User: Which surface of this STAS domain-containing protein does my 88-residue minibinder cover?

Target: MTKSLMPEQNLHTPLQEIIEKLVSSTGSGTGLFLDLAELDFEEGAAVALLVDQIKQYLKRDGRLDLFQAPQVLAHNLYRVGLLTHPRLTLTQTRMDEAHAG

Starting binder: NKKKKKYKKLKKQINAFLKVVKKLIKKGESLESLLDLLEIFIIVVEDEFKYDPELYKPKEKAMKDLKKKIIKLYKKYKKKKKKKKKKQ

Here is the predicted structure of the unmutated complex.
């Protein structure tokens, strides 16, 4: 049995889960919080797809909080002009400064 | 050797992008949305290769060809879908 009924091309990757949240959210209410710490981009197509979905979400008047965004994502959001969007808040992945001891 | 390696990496990026485009076409995405996504992809690729002078002309040609390919794939899919609708 079972060839599995799961979508083969989307084996519940962190990227796919984040895109589903962006697509399914109406953009009303308290906003959308996305923890991006587990994202790892293997190619530029994945970065482009996520940037595009963030753009579409912000067009729907939603508030978006991106936590622990990989540098490559933040940089490309800057390059397309979205990083300064008034409804976008972003923190980048970084080492904990308190570990200096 | 360095030029060949960078060009091979660019080709891999384009092929990965085409796979995404093909899935989006099947899901019913408009040509306009696909071309908007392409413009974002071009920006991302430029950042990844840091405007390498040796790749400038090959990269620019590759992106023009990619645009033409996306339009062709879209039209081909629309023809296919029209024929299947006739069977029903």
């Amino acid at each position: 049995m079972t060839k599995s009924l799961m979508p083969e091309q989307n084996l519940h990757t962190p990227l796919q889960e984040i895109i589903e949240k962006l697509v399914s959210s109406t953009g009303s209410g308290t906003g959308l919080f996305l923890d991006l710490a587990e994202l790892d981009f293997e190619e530029g197509a994945a970065v482009a797809l996520l940037v595009d979905q963030i753009k579409q979400y912000l067009k729907r008047d939603g508030r978006l909080d991106l936590f622990q965004a990989p540098q490559v994502l933040a940089h490309n959001l800057y390059r397309v002009g979205l990083l300064t969007h008034p409804r976008l808040t972003l923190t980048q992945t970084r080492m904990d400064e308190a570990h200096a001891g | 050797n360095k030029k060949k390696k960078k060009y091979k990496k660019l080709k891999k990026q384009i092929n990965a992008f085409l796979k995404v485009v093909k899935k989006l076409i099947k899901k019913g995405e408009s040509l306009e949305s696909l071309l908007d996504l392409l413009e974002i992809f071009i920006i991302v690729v430029e950042d990844e290769f840091k405007y390498d002078p040796e790749l400038y002309k090959p990269k620019e040609k590759a992106m023009k060809d990619l645009k033409k390919k996306i339009i062709k794939l879209y039209k081909k899919y629309k023809k296919k879908k029209k024929k299947k609708k006739k069977k029903q």

Reply: It covers a helical face where the target's small Gly44, Ala45 and Ala48 lie among Val47, Leu49, Val51 and Val80, alongside polar Asp52, His75, Asn76 and Arg79. The binder's second helix supplies most of the contact, helped by its first. All structures and outcomes here are computed, with no measurements behind them. Each variant is compared with the working design, the best so far.

User: Binder Val20 touches target Leu49, and binder Ile43 meets target Arg79 and Val80. What's p.Val20Ile/p.Ile43Gln likely to do to binding?

Reply: Likely diminish it greatly. Ile20 adds contact with target Ala45, but Gln43 loses Val80 and a backbone hydrogen bond to Arg79. Polar glutamine may suit that patch poorly, though neither change is isolated.

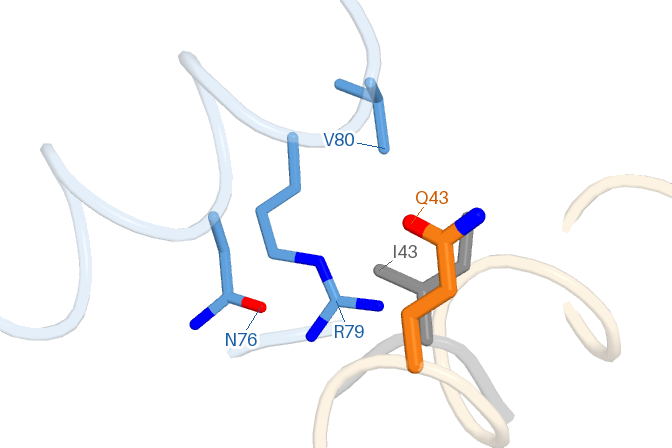
The binder's p.Ile43Gln, old side chain gray and new orange, with target Asn76, Arg79 and Val80 in blue. Here and below, any dashes link polar atoms that lie close in one sampled model; the description keeps to bonds found in a majority of the models.

User: Near Ile43, binder Glu46 forms a salt bridge with target Arg79, and binder Asp47 hydrogen-bonds to target His75. Following p.Ile43Thr/p.Glu46Ala/p.Asp47Pro, how does predicted binding compare?

Reply: It is predicted to be worse. Thr43 keeps isoleucine's contacts and binder Leu37 gains target Leu49, but Ala46 only grazes Arg79, and Pro47 rests against Arg79 without bonding to His75. Losing both acidic partners for this polar edge may be the cost.

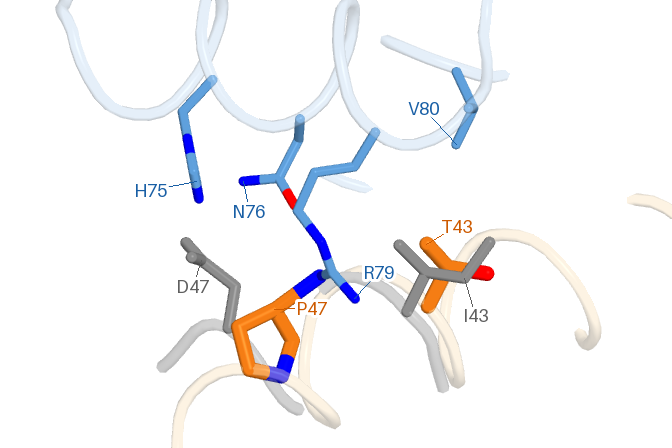
The changes p.Ile43Thr/p.Asp47Pro with target His75, Asn76, Arg79 and Val80.

User: Binder Phe17, in the first helix, covers target Ala45, while binder Glu48 has no lasting contact. Tell me whether p.Phe17Leu/p.Glu48Leu affects binding.

Reply: It seems to: predicted binding weakens. Leu17 still meets Ala45 and Leu48 finds no partner, so the contacts don't explain the decline.

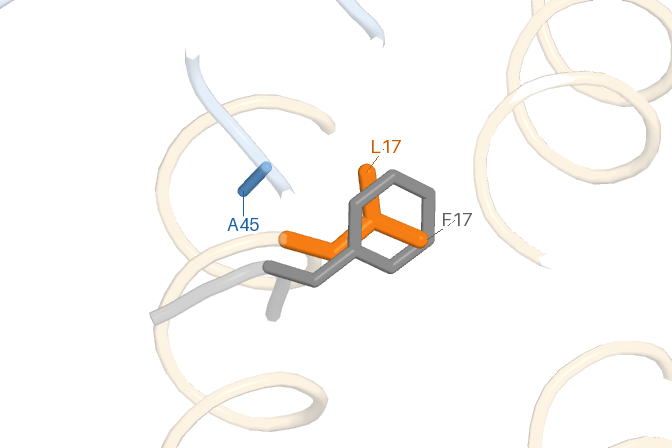
The change p.Phe17Leu beside target Ala45.

User: Does p.Phe17Ala/p.Ile43Thr, replacing residues that touch target Ala45, Arg79 and Val80, retain less predicted affinity than the working design?

Reply: Yes, it is expected to retain less. Ala17 hardly reaches Ala45, and Thr43 holds Arg79 but this time loses Val80. Smaller side chains probably bury less nonpolar surface, though their shares of the loss are unclear.

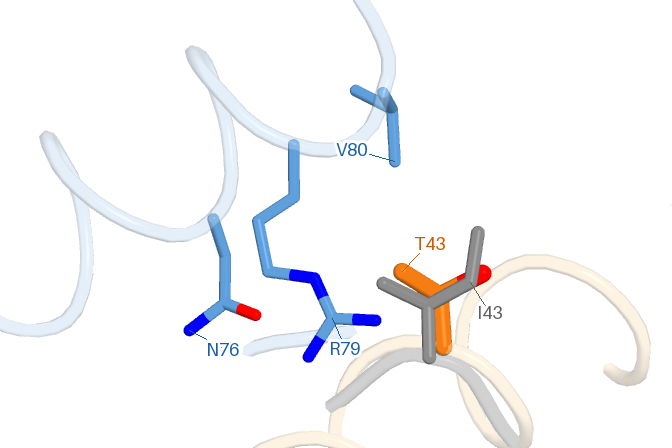
The change p.Ile43Thr with target Asn76, Arg79 and Val80.

User: Binder Ile40 sits against target Ala48, Val51 and Asp52. Is p.Val20Tyr/p.Ile40Glu/p.Glu46Asp, which also alters the partners of target Leu49 and Arg79, a gain or a loss?

Reply: Seemingly a large loss, with no reliable binding arrangement predicted. Glu40 would put a negative charge beside nonpolar residues and acidic Asp52. That is a plausible cause, but bulky Tyr20 or shorter Asp46 could contribute.

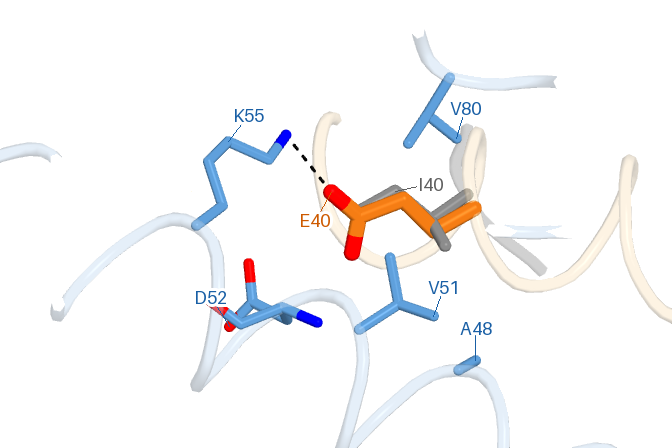
The change p.Ile40Glu with target Ala48, Val51, Asp52, Lys55 and Val80.

User: What's p.Phe17Trp/p.Ile43Met likely to do, again replacing the residues over target Ala45, Arg79 and Val80?

Reply: Likely diminish binding sharply. The binder's placement becomes too uncertain to assign contacts. Both replacements are hydrophobic, so shape may be the problem: tryptophan is larger, and methionine lacks isoleucine's branching.

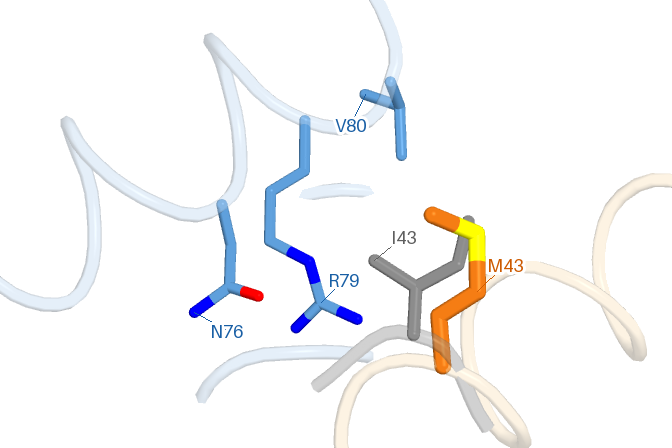
The change p.Ile43Met near target Asn76, Arg79 and Val80.

User: Binder Leu37 touches target Ala48 and Asp52, binder Val44 nestles among target Gly44, Val47, Ala48 and Asn76, and binder Glu48 is unengaged. How does p.Leu37Glu/p.Val44Gln/p.Glu48Leu compare?

Reply: It is predicted to bind far worse, and no dependable complex emerges. Glu37 may repel Asp52, while Gln44 would bring an amide, costly to strip of water, into a largely nonpolar site.

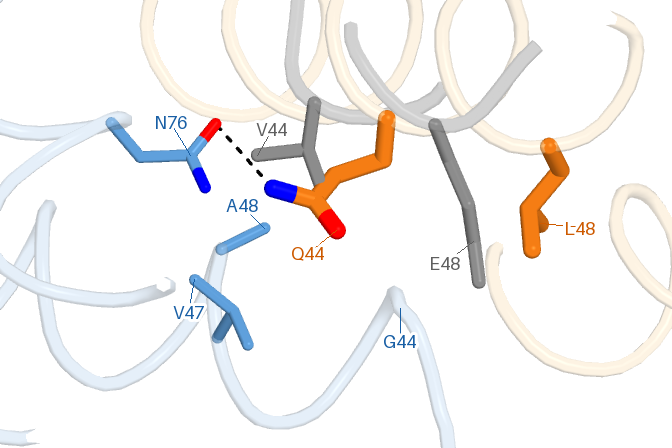
The changes p.Val44Gln/p.Glu48Leu with target Gly44, Val47, Ala48 and Asn76.

User: Binder Lys23 has no steady partner, whereas Ile40 meets target Ala48, Val51 and Asp52, and Glu46 pairs with target Arg79. Tell me whether p.Lys23Arg/p.Ile40Leu/p.Glu46Phe affects binding.

Reply: It seems to: modelled binding weakens greatly. Arg23 merely brushes target Met6 and Glu8. Leu40 trades Ala48 for target Val80, which binder Ile43 loses, and Phe46 contacts nothing consistently. The missing salt bridge and rearranged packing may both matter.

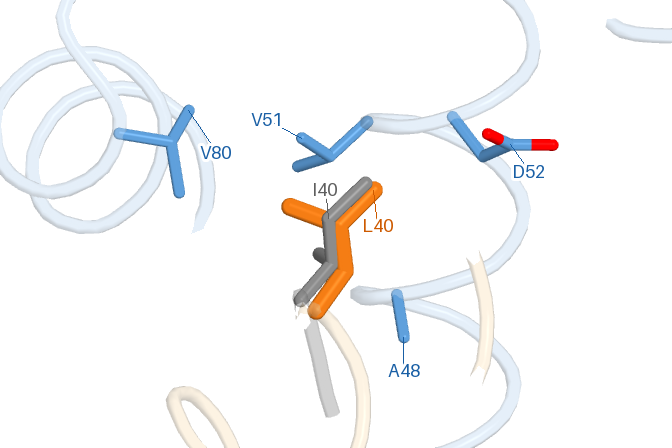
The change p.Ile40Leu with target Ala48, Val51, Asp52 and Val80.

User: Binder Phe41 lies across target Gly44, Ala45 and Ala48. Does p.Lys23Phe/p.Phe41Glu, also replacing that unpartnered lysine, retain less predicted affinity?

Reply: Yes, far less is predicted. Phe23 reaches target Leu5 and binder Gln13 settles against Gly44, but Glu41 scarcely meets its patch. Binder Ile43 loses its backbone bond to target Arg79, and binder Val44 loses target Asn76. Glycine and alanines probably offer a flat surface that suits a ring much better than a carboxylate.

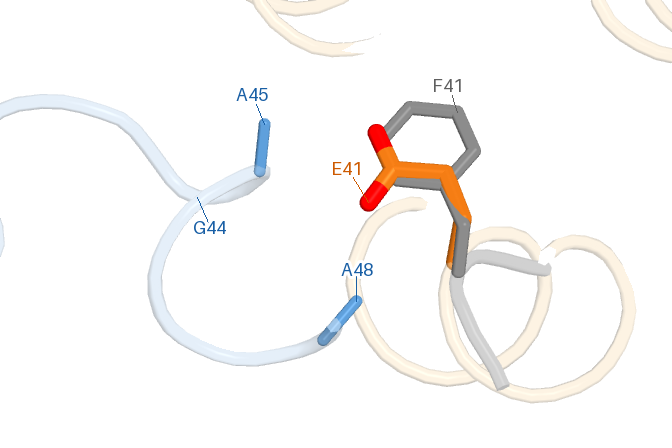
The change p.Phe41Glu over target Gly44, Ala45 and Ala48.

User: Binder Leu24 and Lys27, in the first helix, make no consistent target contact. In your view, is p.Leu24Tyr/p.Lys27Asn a gain or a loss?

Reply: A predicted gain, so this becomes the working design. Tyr24 lies against target Leu5, Leu49 and Asp52 and hydrogen-bonds to target Asp52 and Gln53, while Asn27 also touches Leu5. Tyrosine seems suited to this mixed surface, offering a ring to the leucines and a hydroxyl to the polar groups, though the two changes aren't separated.

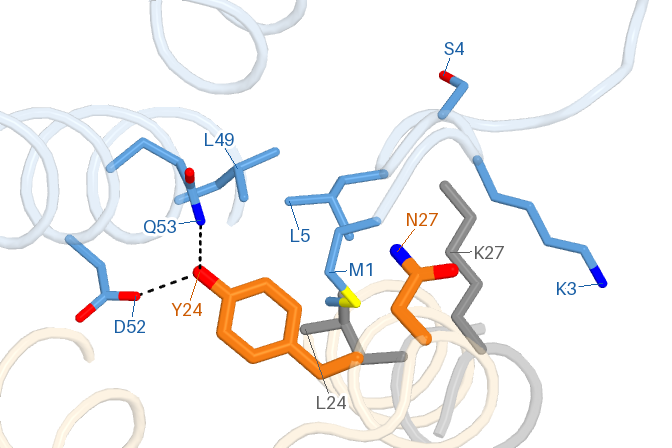
The changes p.Leu24Tyr/p.Lys27Asn with target residues including Leu5, Leu49, Asp52 and Gln53.

User: Binder Lys23 now touches target Pro7, while binder Phe17 and Val20 still meet target Ala45 and Leu49. What's p.Phe17Ala/p.Val20Ile/p.Lys23Asn likely to do to binding?

Reply: Likely little or nothing, so the working design stays. Ala17 only skims Ala45, but Ile20 reaches it, binder Gln13 hydrogen-bonds to its backbone, and Asn23 meets target Leu5. These contacts may offset the missing ring.

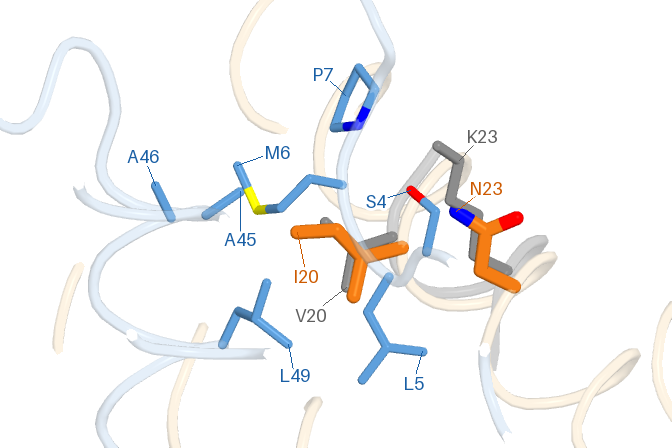
The changes p.Val20Ile/p.Lys23Asn with target residues including Leu5, Pro7, Ala45 and Leu49.

User: In the working design, Gln13 grazes target Gly44 and Ala45, and Asp47 bonds to target His75 and pairs with Arg79. Following p.Gln13Glu/p.Asp47Pro, how does the binder compare?

Reply: It is expected to bind comparably, and neither change is kept. Glu13 touches target Glu43 and hydrogen-bonds to the Gly44 backbone. Pro47 leans on Arg79 without aspartate's polar interactions, and binder Ala16 loses Glu43. Gains and losses may cancel.

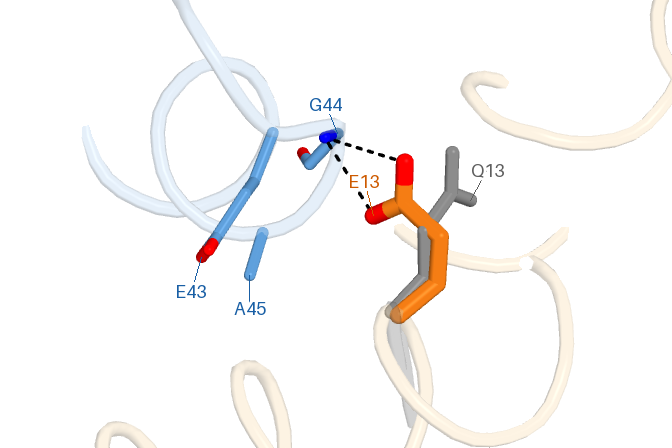
The change p.Gln13Glu with target Glu43, Gly44 and Ala45.

User: Take those same two residues, plus binder Ile43 against target Arg79 and Val80. Tell me whether p.Gln13Tyr/p.Ile43Asp/p.Asp47Gln affects binding.

Reply: It seems to: computed binding weakens severely, leaving no trustworthy placement. Charged Asp43 may be a poor neighbor for Val80, and Gln47 cannot form a salt bridge, but Tyr13 could also be responsible.

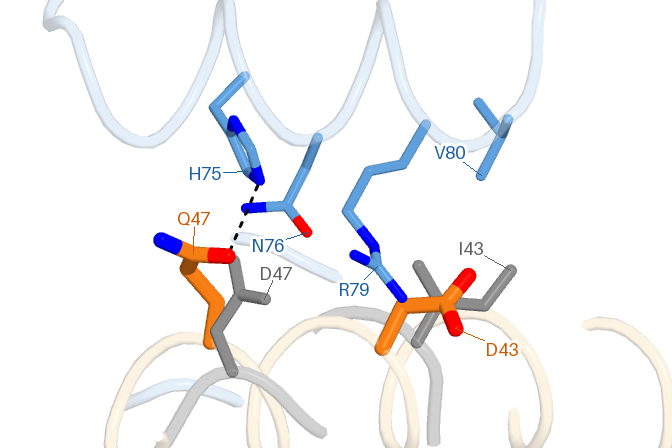
The changes p.Ile43Asp/p.Asp47Gln with target His75, Asn76, Arg79 and Val80.

User: Binder Tyr51, in a loop, and Lys87, in the third helix, lack stable target contacts. Does p.Tyr51Ser/p.Lys87Ile retain less predicted affinity?

Reply: No, it is predicted to retain about the same, and isn't carried forward. Binder Ala16 loses target Glu43, but neither new residue engages the target, which probably explains the tolerance.

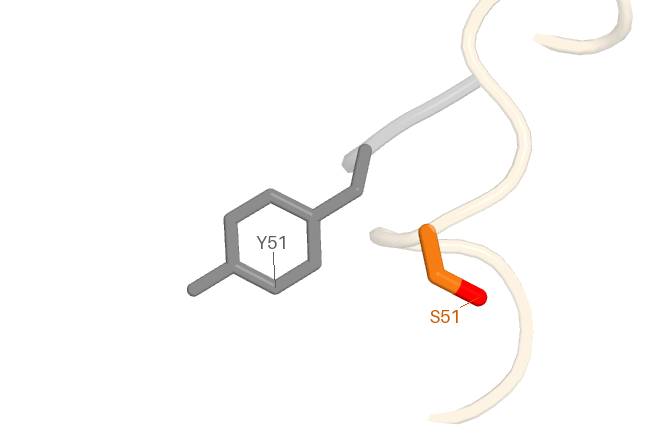
The change p.Tyr51Ser, with no target residue near enough to draw.

User: Binder Phe17 covers target Ala45, and Ile40 meets target Ala48, Val51 and Asp52. Is p.Phe17Tyr/p.Ile40Met a gain or a loss?

Reply: A large predicted loss. No convincing arrangement emerges, so contacts can't explain it. The added hydroxyl or the longer, unbranched methionine may fit poorly, however conservative each looks.

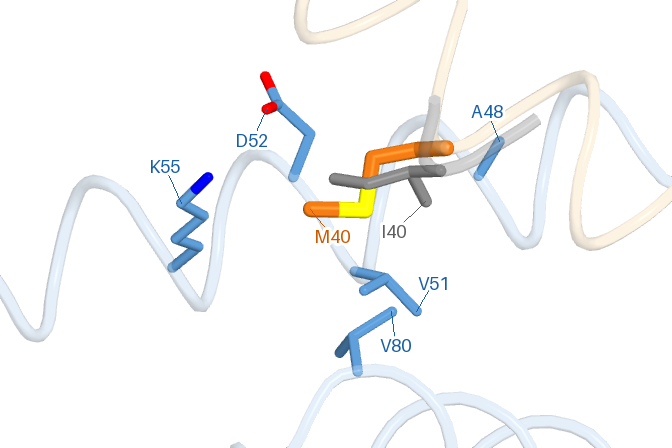
The change p.Ile40Met with target Ala48, Val51, Asp52, Lys55 and Val80.

User: Binder Gln13 brushes target Gly44 and Ala45, binder Lys23 touches target Pro7, and binder Asp36 just reaches target Lys55. What's p.Gln13Glu/p.Lys23Ala/p.Asp36Glu likely to do to binding?

Reply: Likely enhance it, and on that prediction all three changes join the working design. Glu13 touches target Glu43 and hydrogen-bonds to the Gly44 and Ala45 backbone, while Ala23 meets target Leu5. Glu36 forms salt bridges with target Lys55 and Lys59, despite approaching the target's like-charged Asp52. Its extra reach plausibly helps, but no single change can take the credit.

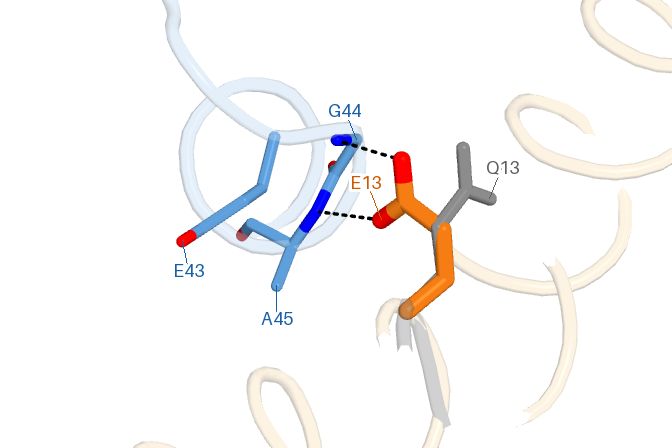
The change p.Gln13Glu beside target Glu43, Gly44 and Ala45.

User: Binder Val44 still sits among target Gly44, Val47, Ala48 and Asn76, and binder Glu46 pairs with target Arg79. Following p.Val44Leu/p.Glu46Tyr, how does the binder compare?

Reply: It is modelled as binding worse, so the working design stands. Leu44 loses Gly44 and Tyr46 has no lasting partner, although binder Leu37 gains Ala48. The lost salt bridge, leucine's different shape, or both may account for it.

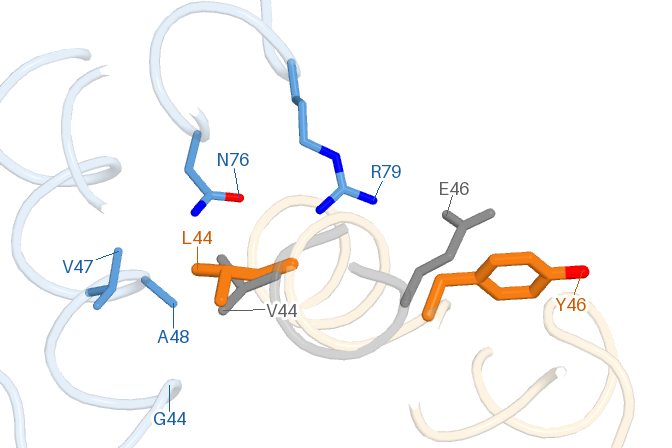
The changes p.Val44Leu/p.Glu46Tyr with target Gly44, Val47, Ala48, Asn76 and Arg79.

User: Which design is best overall?

Reply: The one carrying p.Gln13Glu/p.Lys23Ala/p.Leu24Tyr/p.Lys27Asn/p.Asp36Glu. It is predicted to bind better than the start, with a confidently modelled interface.

Final binder: NKKKKKYKKLKKEINAFLKVVKAYIKNGESLESLLELLEIFIIVVEDEFKYDPELYKPKEKAMKDLKKKIIKLYKKYKKKKKKKKKKQ

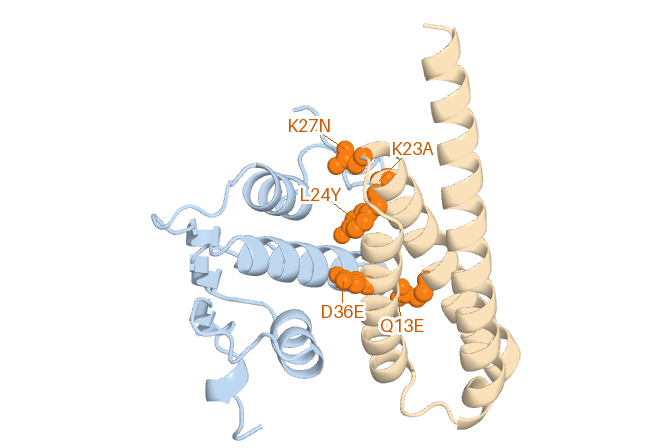
The final complex, target pale blue and binder pale orange, with side chains that differ from the start as orange spheres.

User: What does this target want from a binder?

Reply: The predictions favor a hydrophobic center on the binder's second helix: aromatic Phe41 over target Gly44, Ala45 and Ala48, with branched Leu37, Ile40, Ile43 and Val44 around it. They favor acidic binder residues at the edges, with Glu13 at the backbone of target Gly44 and Ala45, Glu36 by target Lys55 and Lys59, and Glu46 and Asp47 by target Arg79, the latter also reaching His75. On the first helix, they favor Tyr24 spanning target Leu5, Leu49, Asp52 and Gln53, accompanied by compact Ala23 and Asn27 against the target's N-terminal loop.

Because the changes come in groups, individual preferences remain inferences. Binder Phe17 and Asp47 are each replaceable in one combination, whereas every variant altering position 40, 41, 43, 44 or 46 fares worse. The predictions favor keeping charged and polar side chains out of the center, avoiding larger rings at 17, preserving Glu46's salt bridge, and treating even hydrophobic swaps in the center with caution.